Substitutions in a minibinder against a cyanobacterial methyltransferase

The surface covered by the binder was a patchwork of helix, strand and loop on a class I SAM-dependent methyltransferase from Cyanophyceae. It mixed aromatic and aliphatic side chains with charged ones. Structures and outcomes here were all computed, with each effect judged from a predicted interface and none measured.

The target sequence: MAKIIIHEVIKTVSTIAEIPQTQALSIYNADIDDAFYQVLHQRNLYICSTFSPEFKPGSEMRPRVFCQDLENLTFADETFDIVITEDIFEHVRNHQQGFKEVHRILKPGSYHIFTVPCNFDRETIVRVDTSGKEDIHLLPPEYHGDKIRGKILAYRTFGIDIFDLLKNIGFVTKIDFSNYLDRKNGIFDSYVFCSKKV

The starting binder, 85 residues long: SYKEEFIEIANEIIKDDTLKELLDLYEDFVDAVEKGEVEDIKPDEINSGNVAVFIDYLKENTGLSKKEILKLMKQLVKVFKEIDQ

Predicted structure:
């Protein structure tokens, strides 16, 4: 069995792309048309997803592109060697449930590789209170946009307490603090997390 | 060593009185790791990637308040970003 070497998160895209396609490495990316997609989409066990209200969650919208809701993934337990979520979890309404679902679908000792905007000199800022029957904007709505997803509401800005959250779910997490912009690989000015399921 | 680079960079970029406290705590942390007193990290794994272990060390082994830890984290992140550039 080939070992996945993930030591620095900035190099993760290059490292994954260098793994021979003959290795049975199951990869799920919760986005489409991103840097990971551009280098990984030809791998036989690479699948990706987006959310679309027009499709039932779990539907294959096109070959190896699925409709998925991160809060209730339709994949079986312990399916993937790598799960990728690039700038997704600030937009997941119940992010704790989303991280639990990613943990569930990962094989033991396998990795969630993700980016979120973070500020480690404070705790998570809750922008939208989702605890009641109606969502309450605690701060002016903030939207993040990209070519594929359009403008998407941010529910929070993560802080230092993300580490406790990830540990309590069952991850051992490393991060890369370097400010890295690589347009070929799609890694932008954000912190990259490498969370190992333990 | 990463420790030596951390100390050098911290002295170069931190200009307020948090410098001494940060360096003292970092050196205490490194010493504890080298003695095998910190779980989940080996001496050759001391780098910016294992910041969560250092945060846990501060919570569990110092009398620092959450506010004090957050103030130190502001400076720590600056040092890590400079080293990792």
């Amino acid at each position: 069995m080939a070992k996945i070497i993930i030591h620095e998160v900035i190099k993760t895209v290059s490292t994954i792309a260098e793994i021979p396609q003959t290795q049975a490495l199951s990869i799920y990316n919760a986005d489409i048309d991103d840097a990971f997609y551009q280098v990984l989409h030809q791998r036989n066990l690479y699948i990706c997803s987006t959310f679309s209200p027009e499709f039932k969650p779990g539907s294959e919208m096109r070959p190896r592109v699925f409709c998925q809701d991160l809060e209730n993934l339709t994949f079986a337990d312990e399916t993937f060697d790598i799960v990728i979520t690039e700038d997704i979890f600030e937009h997941v309404r119940n992010h704790q449930q989303g991280f639990k679902e990613v943990h569930r679908i990962l094989k033991p000792g396998s990795y969630h590789i993700f980016t979120v905007p973070c500020n480690f000199d404070r705790e998570t800022i809750v922008r939208v209170d989702t605890s009641g029957k109606e969502d309450i904007h605690l701060l002016p709505p903030e939207y993040h946009g990209d070519k594929i997803r359009g403008k998407i509401l941010a529910y929070r800005t993560f802080g230092i307490d993300i580490f406790d959250l990830l540990k309590n779910i069952g991850f051992v997490t490393k991060i890369d603090f370097s400010n890295y912009l690589d347009r070929k690989n799609g890694i932008f000015d954000s912190y990259v997390f490498c969370s190992k399921k333990v | 060593s990463y420790k030596e680079e951390f100390i050098e960079i911290a002295n170069e970029i931190i200009k307020d009185d948090t410098l001494k406290e940060l360096l003292d705590l970092y050196e205490d942390f490194v010493d504890a790791v080298e003695k095998g007193e910190v779980e989940d990290i080996k001496p050759d794994e001391i780098n910016s990637g294992n910041v969560a272990v250092f945060i846990d060390y501060l919570k569990e082994n110092t009398g620092l308040s959450k506010k004090e830890i957050l103030k130190l984290m502001k400076q720590l992140v600056k040092v890590f970003k400079e080293i990792d550039q």

The binder met the target through its third and fourth helices and the loop before them. Each candidate was compared with the reference, the best design up to that point.

We began in helix 3 with A52L, which ranked far lower than the start. The binder's alanine had rested against the target's F163, and with leucine the binder could not be placed reliably. Leucine is also hydrophobic, so its size was the likely problem.

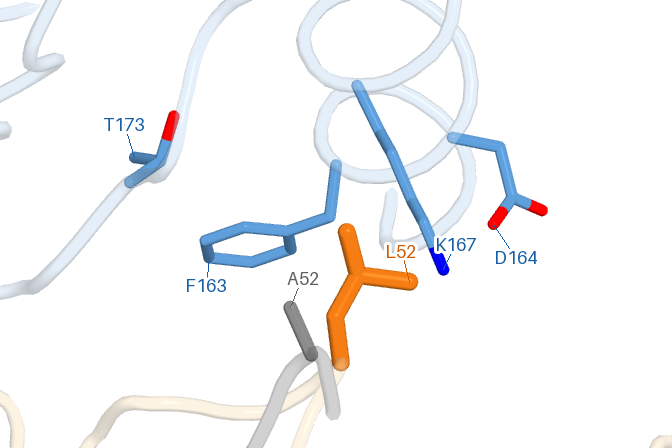
A52L near target F163, D164 and K167, with the old side chain gray, the new one orange and target residues blue. Here and below, any dashes link polar atoms that lie close in one sampled model; the discussion ignores those that don't recur across predictions.

A52W+D84H was also expected to hurt badly. It put a large ring beside target F163 and replaced an aspartate that touched target S178 and lay near the like charge of D176. No dependable complex emerged, and the two effects could not be separated.

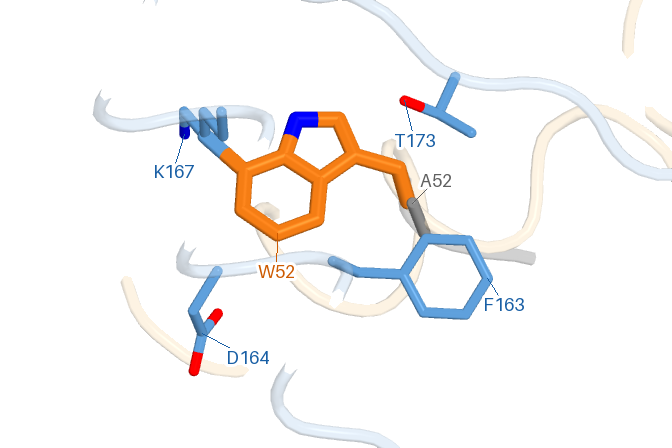
A52W with target F163, D164, K167 and T173.

With V51W, the modelled interaction got much weaker. This helix 3 valine had touched the target's F163 and F177. Tryptophan left the binder's position uncertain, suggesting too little room between those rings.

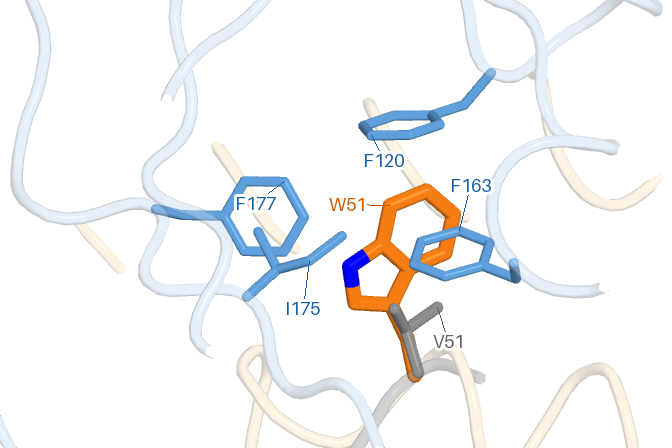
V51W with target F120, F163, I175 and F177.

A52Y+F80Y ranked far lower, again without a reliable complex. Besides enlarging the residue facing target F163, it added a hydroxyl to the helix 4 phenylalanine lying against target F177. Crowding or a buried polar group could have been responsible.

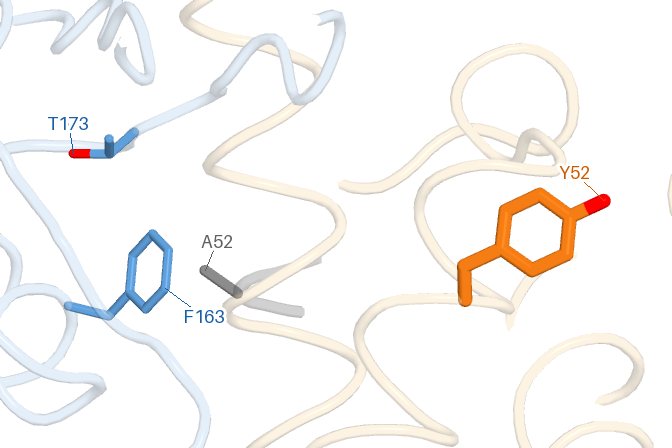
A52Y, overlaid on the earlier design's pose, with target F163 and T173.

G49E+K66L ranked higher and became the reference. In the binder's loop, E49 kept glycine's backbone hydrogen bond to target I175 and added contact with K174, whose positive charge might suit a glutamate. In helix 4, L66 still touched target E123, though the lysine's salt bridge was gone. Elsewhere, binder V51 lost contact with F163, while binder D84 gained F177 and no longer lay near D176. Neither substitution could be credited alone.

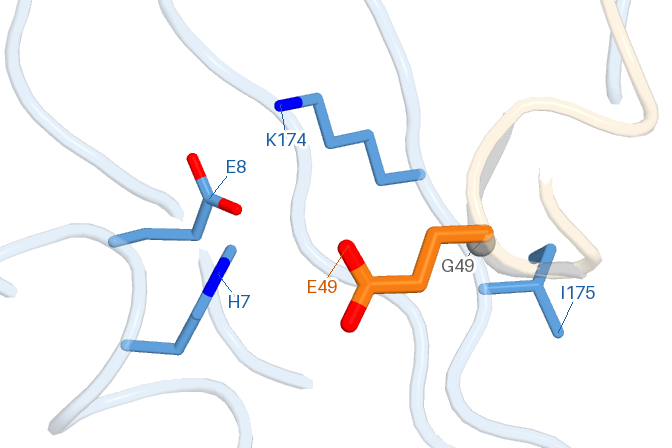
G49E with target K174 and I175, along with H7 and E8.

On that background, K59R+L70M made the modelled interaction much weaker. Binder K59 had formed a salt bridge with target D164, and L70 had leaned on target D121, R122 and I160. These swaps preserved charge and hydrophobicity, yet no trustworthy arrangement was found, and the cause remained unclear.

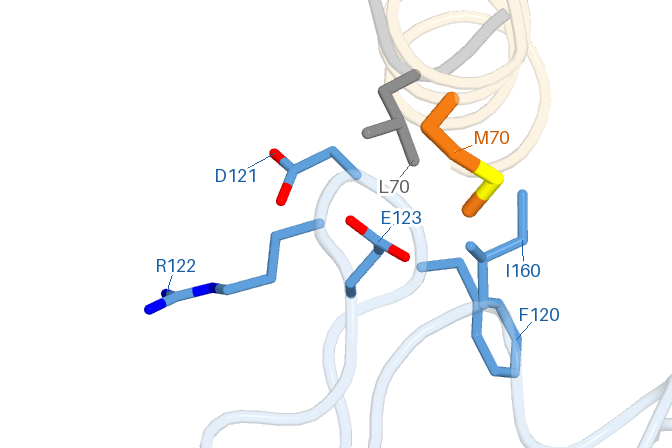
L70M, overlaid on the earlier pose, with target D121, R122 and I160.

V51Y+I69L ranked far below the reference. Binder V51 now lay against target I175 and F177, while I69, in helix 4, only grazed I160. The pair gave no reliable placement. Another aromatic at 51 fitted the crowding idea, but the leucine could also have contributed.

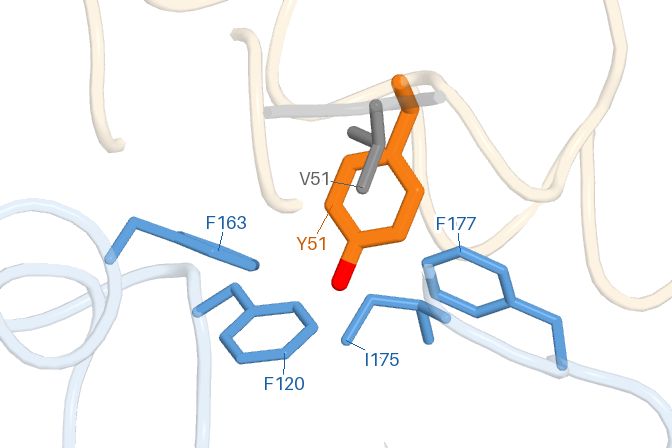
V51Y, overlaid on the earlier pose, with target F163, I175 and F177.

A52I+F80Y was expected to hurt severely as well. Alanine against target F163 and phenylalanine against F177 gave way to larger residues, and the complex became uncertain. Since F80Y had appeared only alongside changes at 52, its own effect stayed unknown.

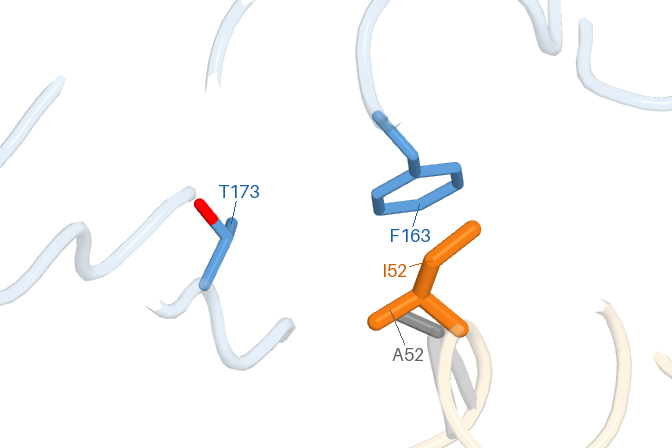
A52I, overlaid on the earlier pose, with target F163 and T173.

For K59Y+M73E, the modelled interaction weakened sharply, with no dependable pose to inspect. Tyrosine could not replace the salt bridge to target D164. Glutamate put a charge where the helix 4 methionine had met the target's hydrophobic F120 and I160. Either might have been costly.

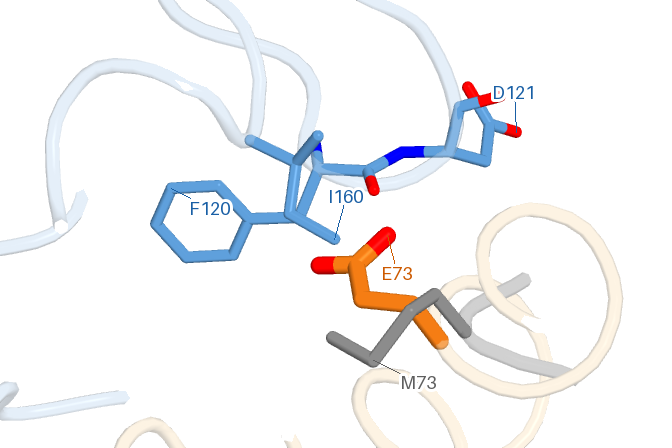
M73E, overlaid on the earlier pose, with target F120, D121 and I160.

L70A was expected to help, and it was carried forward. Alanine still reached the target's D121, R122 and I160. Binder L66 gained contact with I160, while V77 lost F120 and D84 lost F177. Perhaps the smaller side chain let this part of helix 4 settle closer to the target.

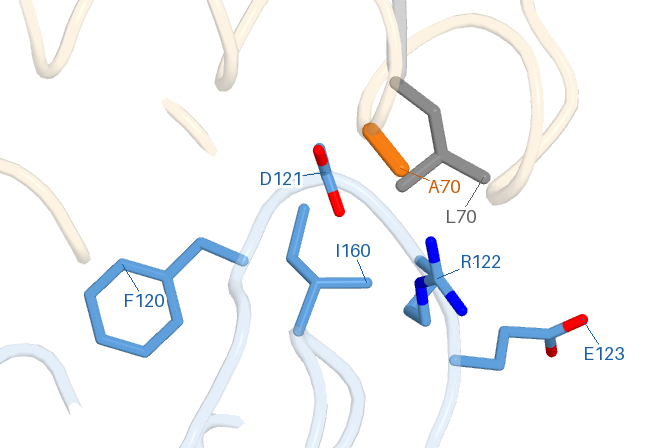
L70A with target D121, R122, E123 and I160.

With K81I, the modelled interaction got stronger, giving a new reference. Toward the end of helix 4, the lysine had made a salt bridge with target D189 and both touched and hydrogen-bonded to Y191. Isoleucine gave up the polar bonds but nestled against F177, Y180 and Y191, and binder D84 picked up contact with S178. Hydrophobic contact with these rings plausibly outweighed bonds that had to compete with water.

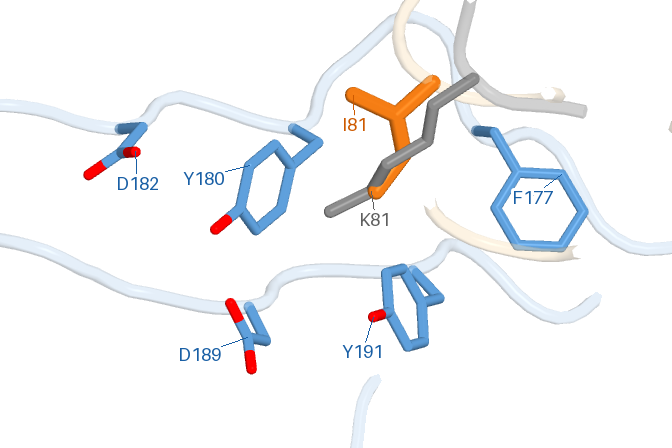
K81I with target F177, Y180, D189 and Y191.

E4D ranked about level with the reference and was not kept. In helix 1, neither acidic residue made steady contact with the target, so shortening the side chain presumably changed little.

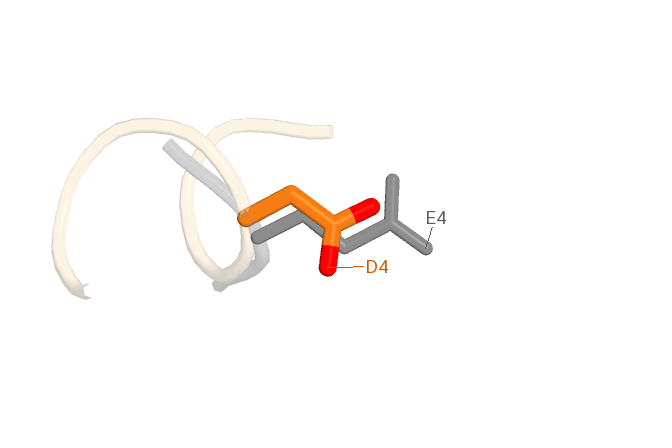
E4D, with no target residue near enough to be drawn.

K67E ranked lower. This helix 4 lysine had only brushed target E123, and the glutamate made no steady contact. Reversing the charge near an acidic loop may have turned mild attraction into repulsion.

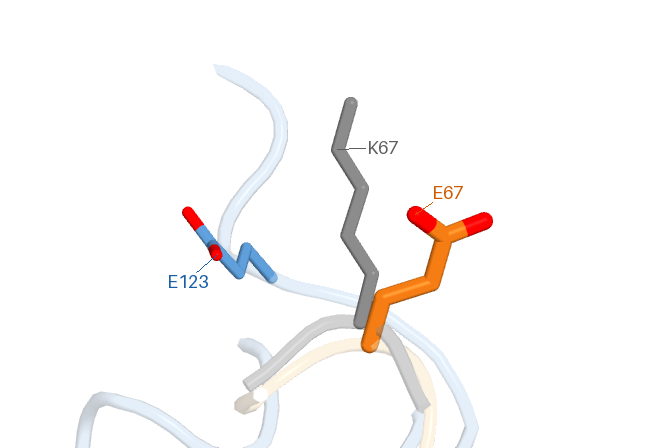
K67E with target E123.

A52K was expected to hurt greatly. Replacing the alanine against target F163 with a long, charged side chain left no reliable complex. Every replacement tried here was larger than alanine, and all those candidates fell far behind, which pointed to limited space.

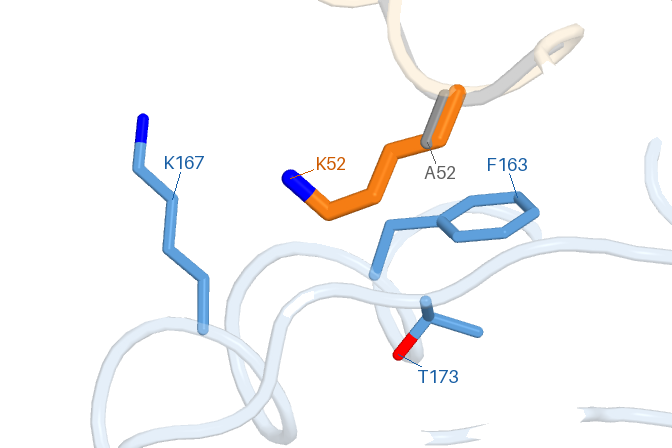
A52K, overlaid on the earlier pose, with target F163, K167 and T173.

I69L on its own ranked far lower. Leucine grazed target I160 just as isoleucine had, but other contacts shifted. Binder I55 and A70 lost I160 and I81 lost F177, while V51 gained F163 and M73 gained I160. The altered branching may have disturbed how the helices sat, though the contacts did not fully explain so large a drop. This also meant that V51Y could not be blamed alone for the earlier pair.

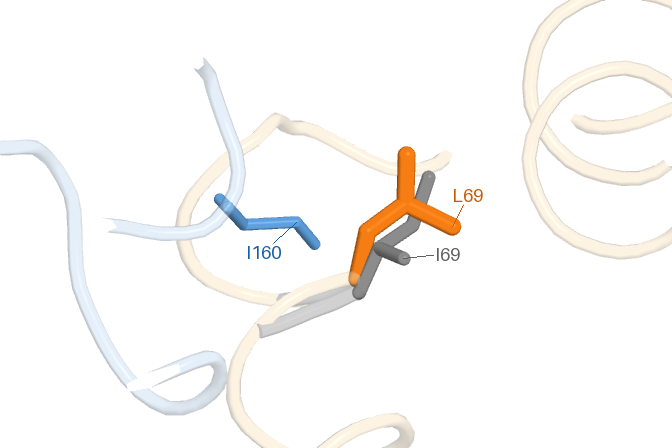
I69L with target I160.

The best design overall was therefore G49E+K66L+L70A+K81I. It ranked far higher than the start, and its interface was predicted with confidence.

The final sequence: SYKEEFIEIANEIIKDDTLKELLDLYEDFVDAVEKGEVEDIKPDEINSENVAVFIDYLKENTGLSLKEIAKLMKQLVKVFIEIDQ

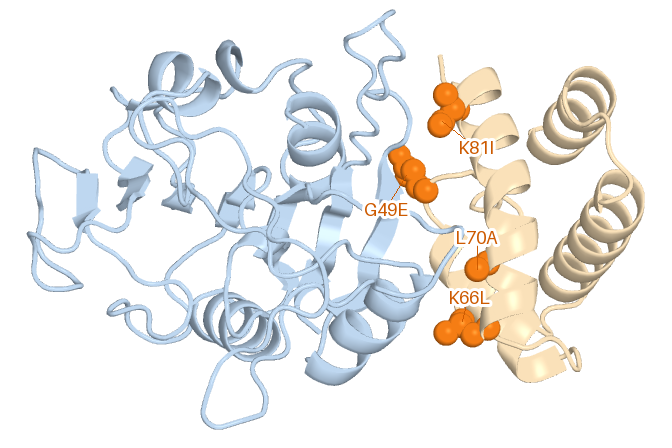
The final complex, with the target pale blue, the binder pale orange and side chains that differed from the start as orange spheres.

So what did this target want? The predictions favored hydrophobic coverage of its I160, F163, F120 and F177, supplied by binder V51, A52, I55, M73, V77 and F80, with isoleucine at 81 reaching the target's F177, Y180 and Y191. They favored small residues at binder positions 52 and 70, valine at 51 and isoleucine at 69. E49 and L66 were favored as a pair, with the backbone bond to target I175 preserved. Binder D56 and K59 retained salt bridges to target K167 and D164, although their separate value was untested. The things to avoid, by these predictions, were bulk at 51 and 52, negative charge at 67, leucine at 69 and, less certainly, charge at 73.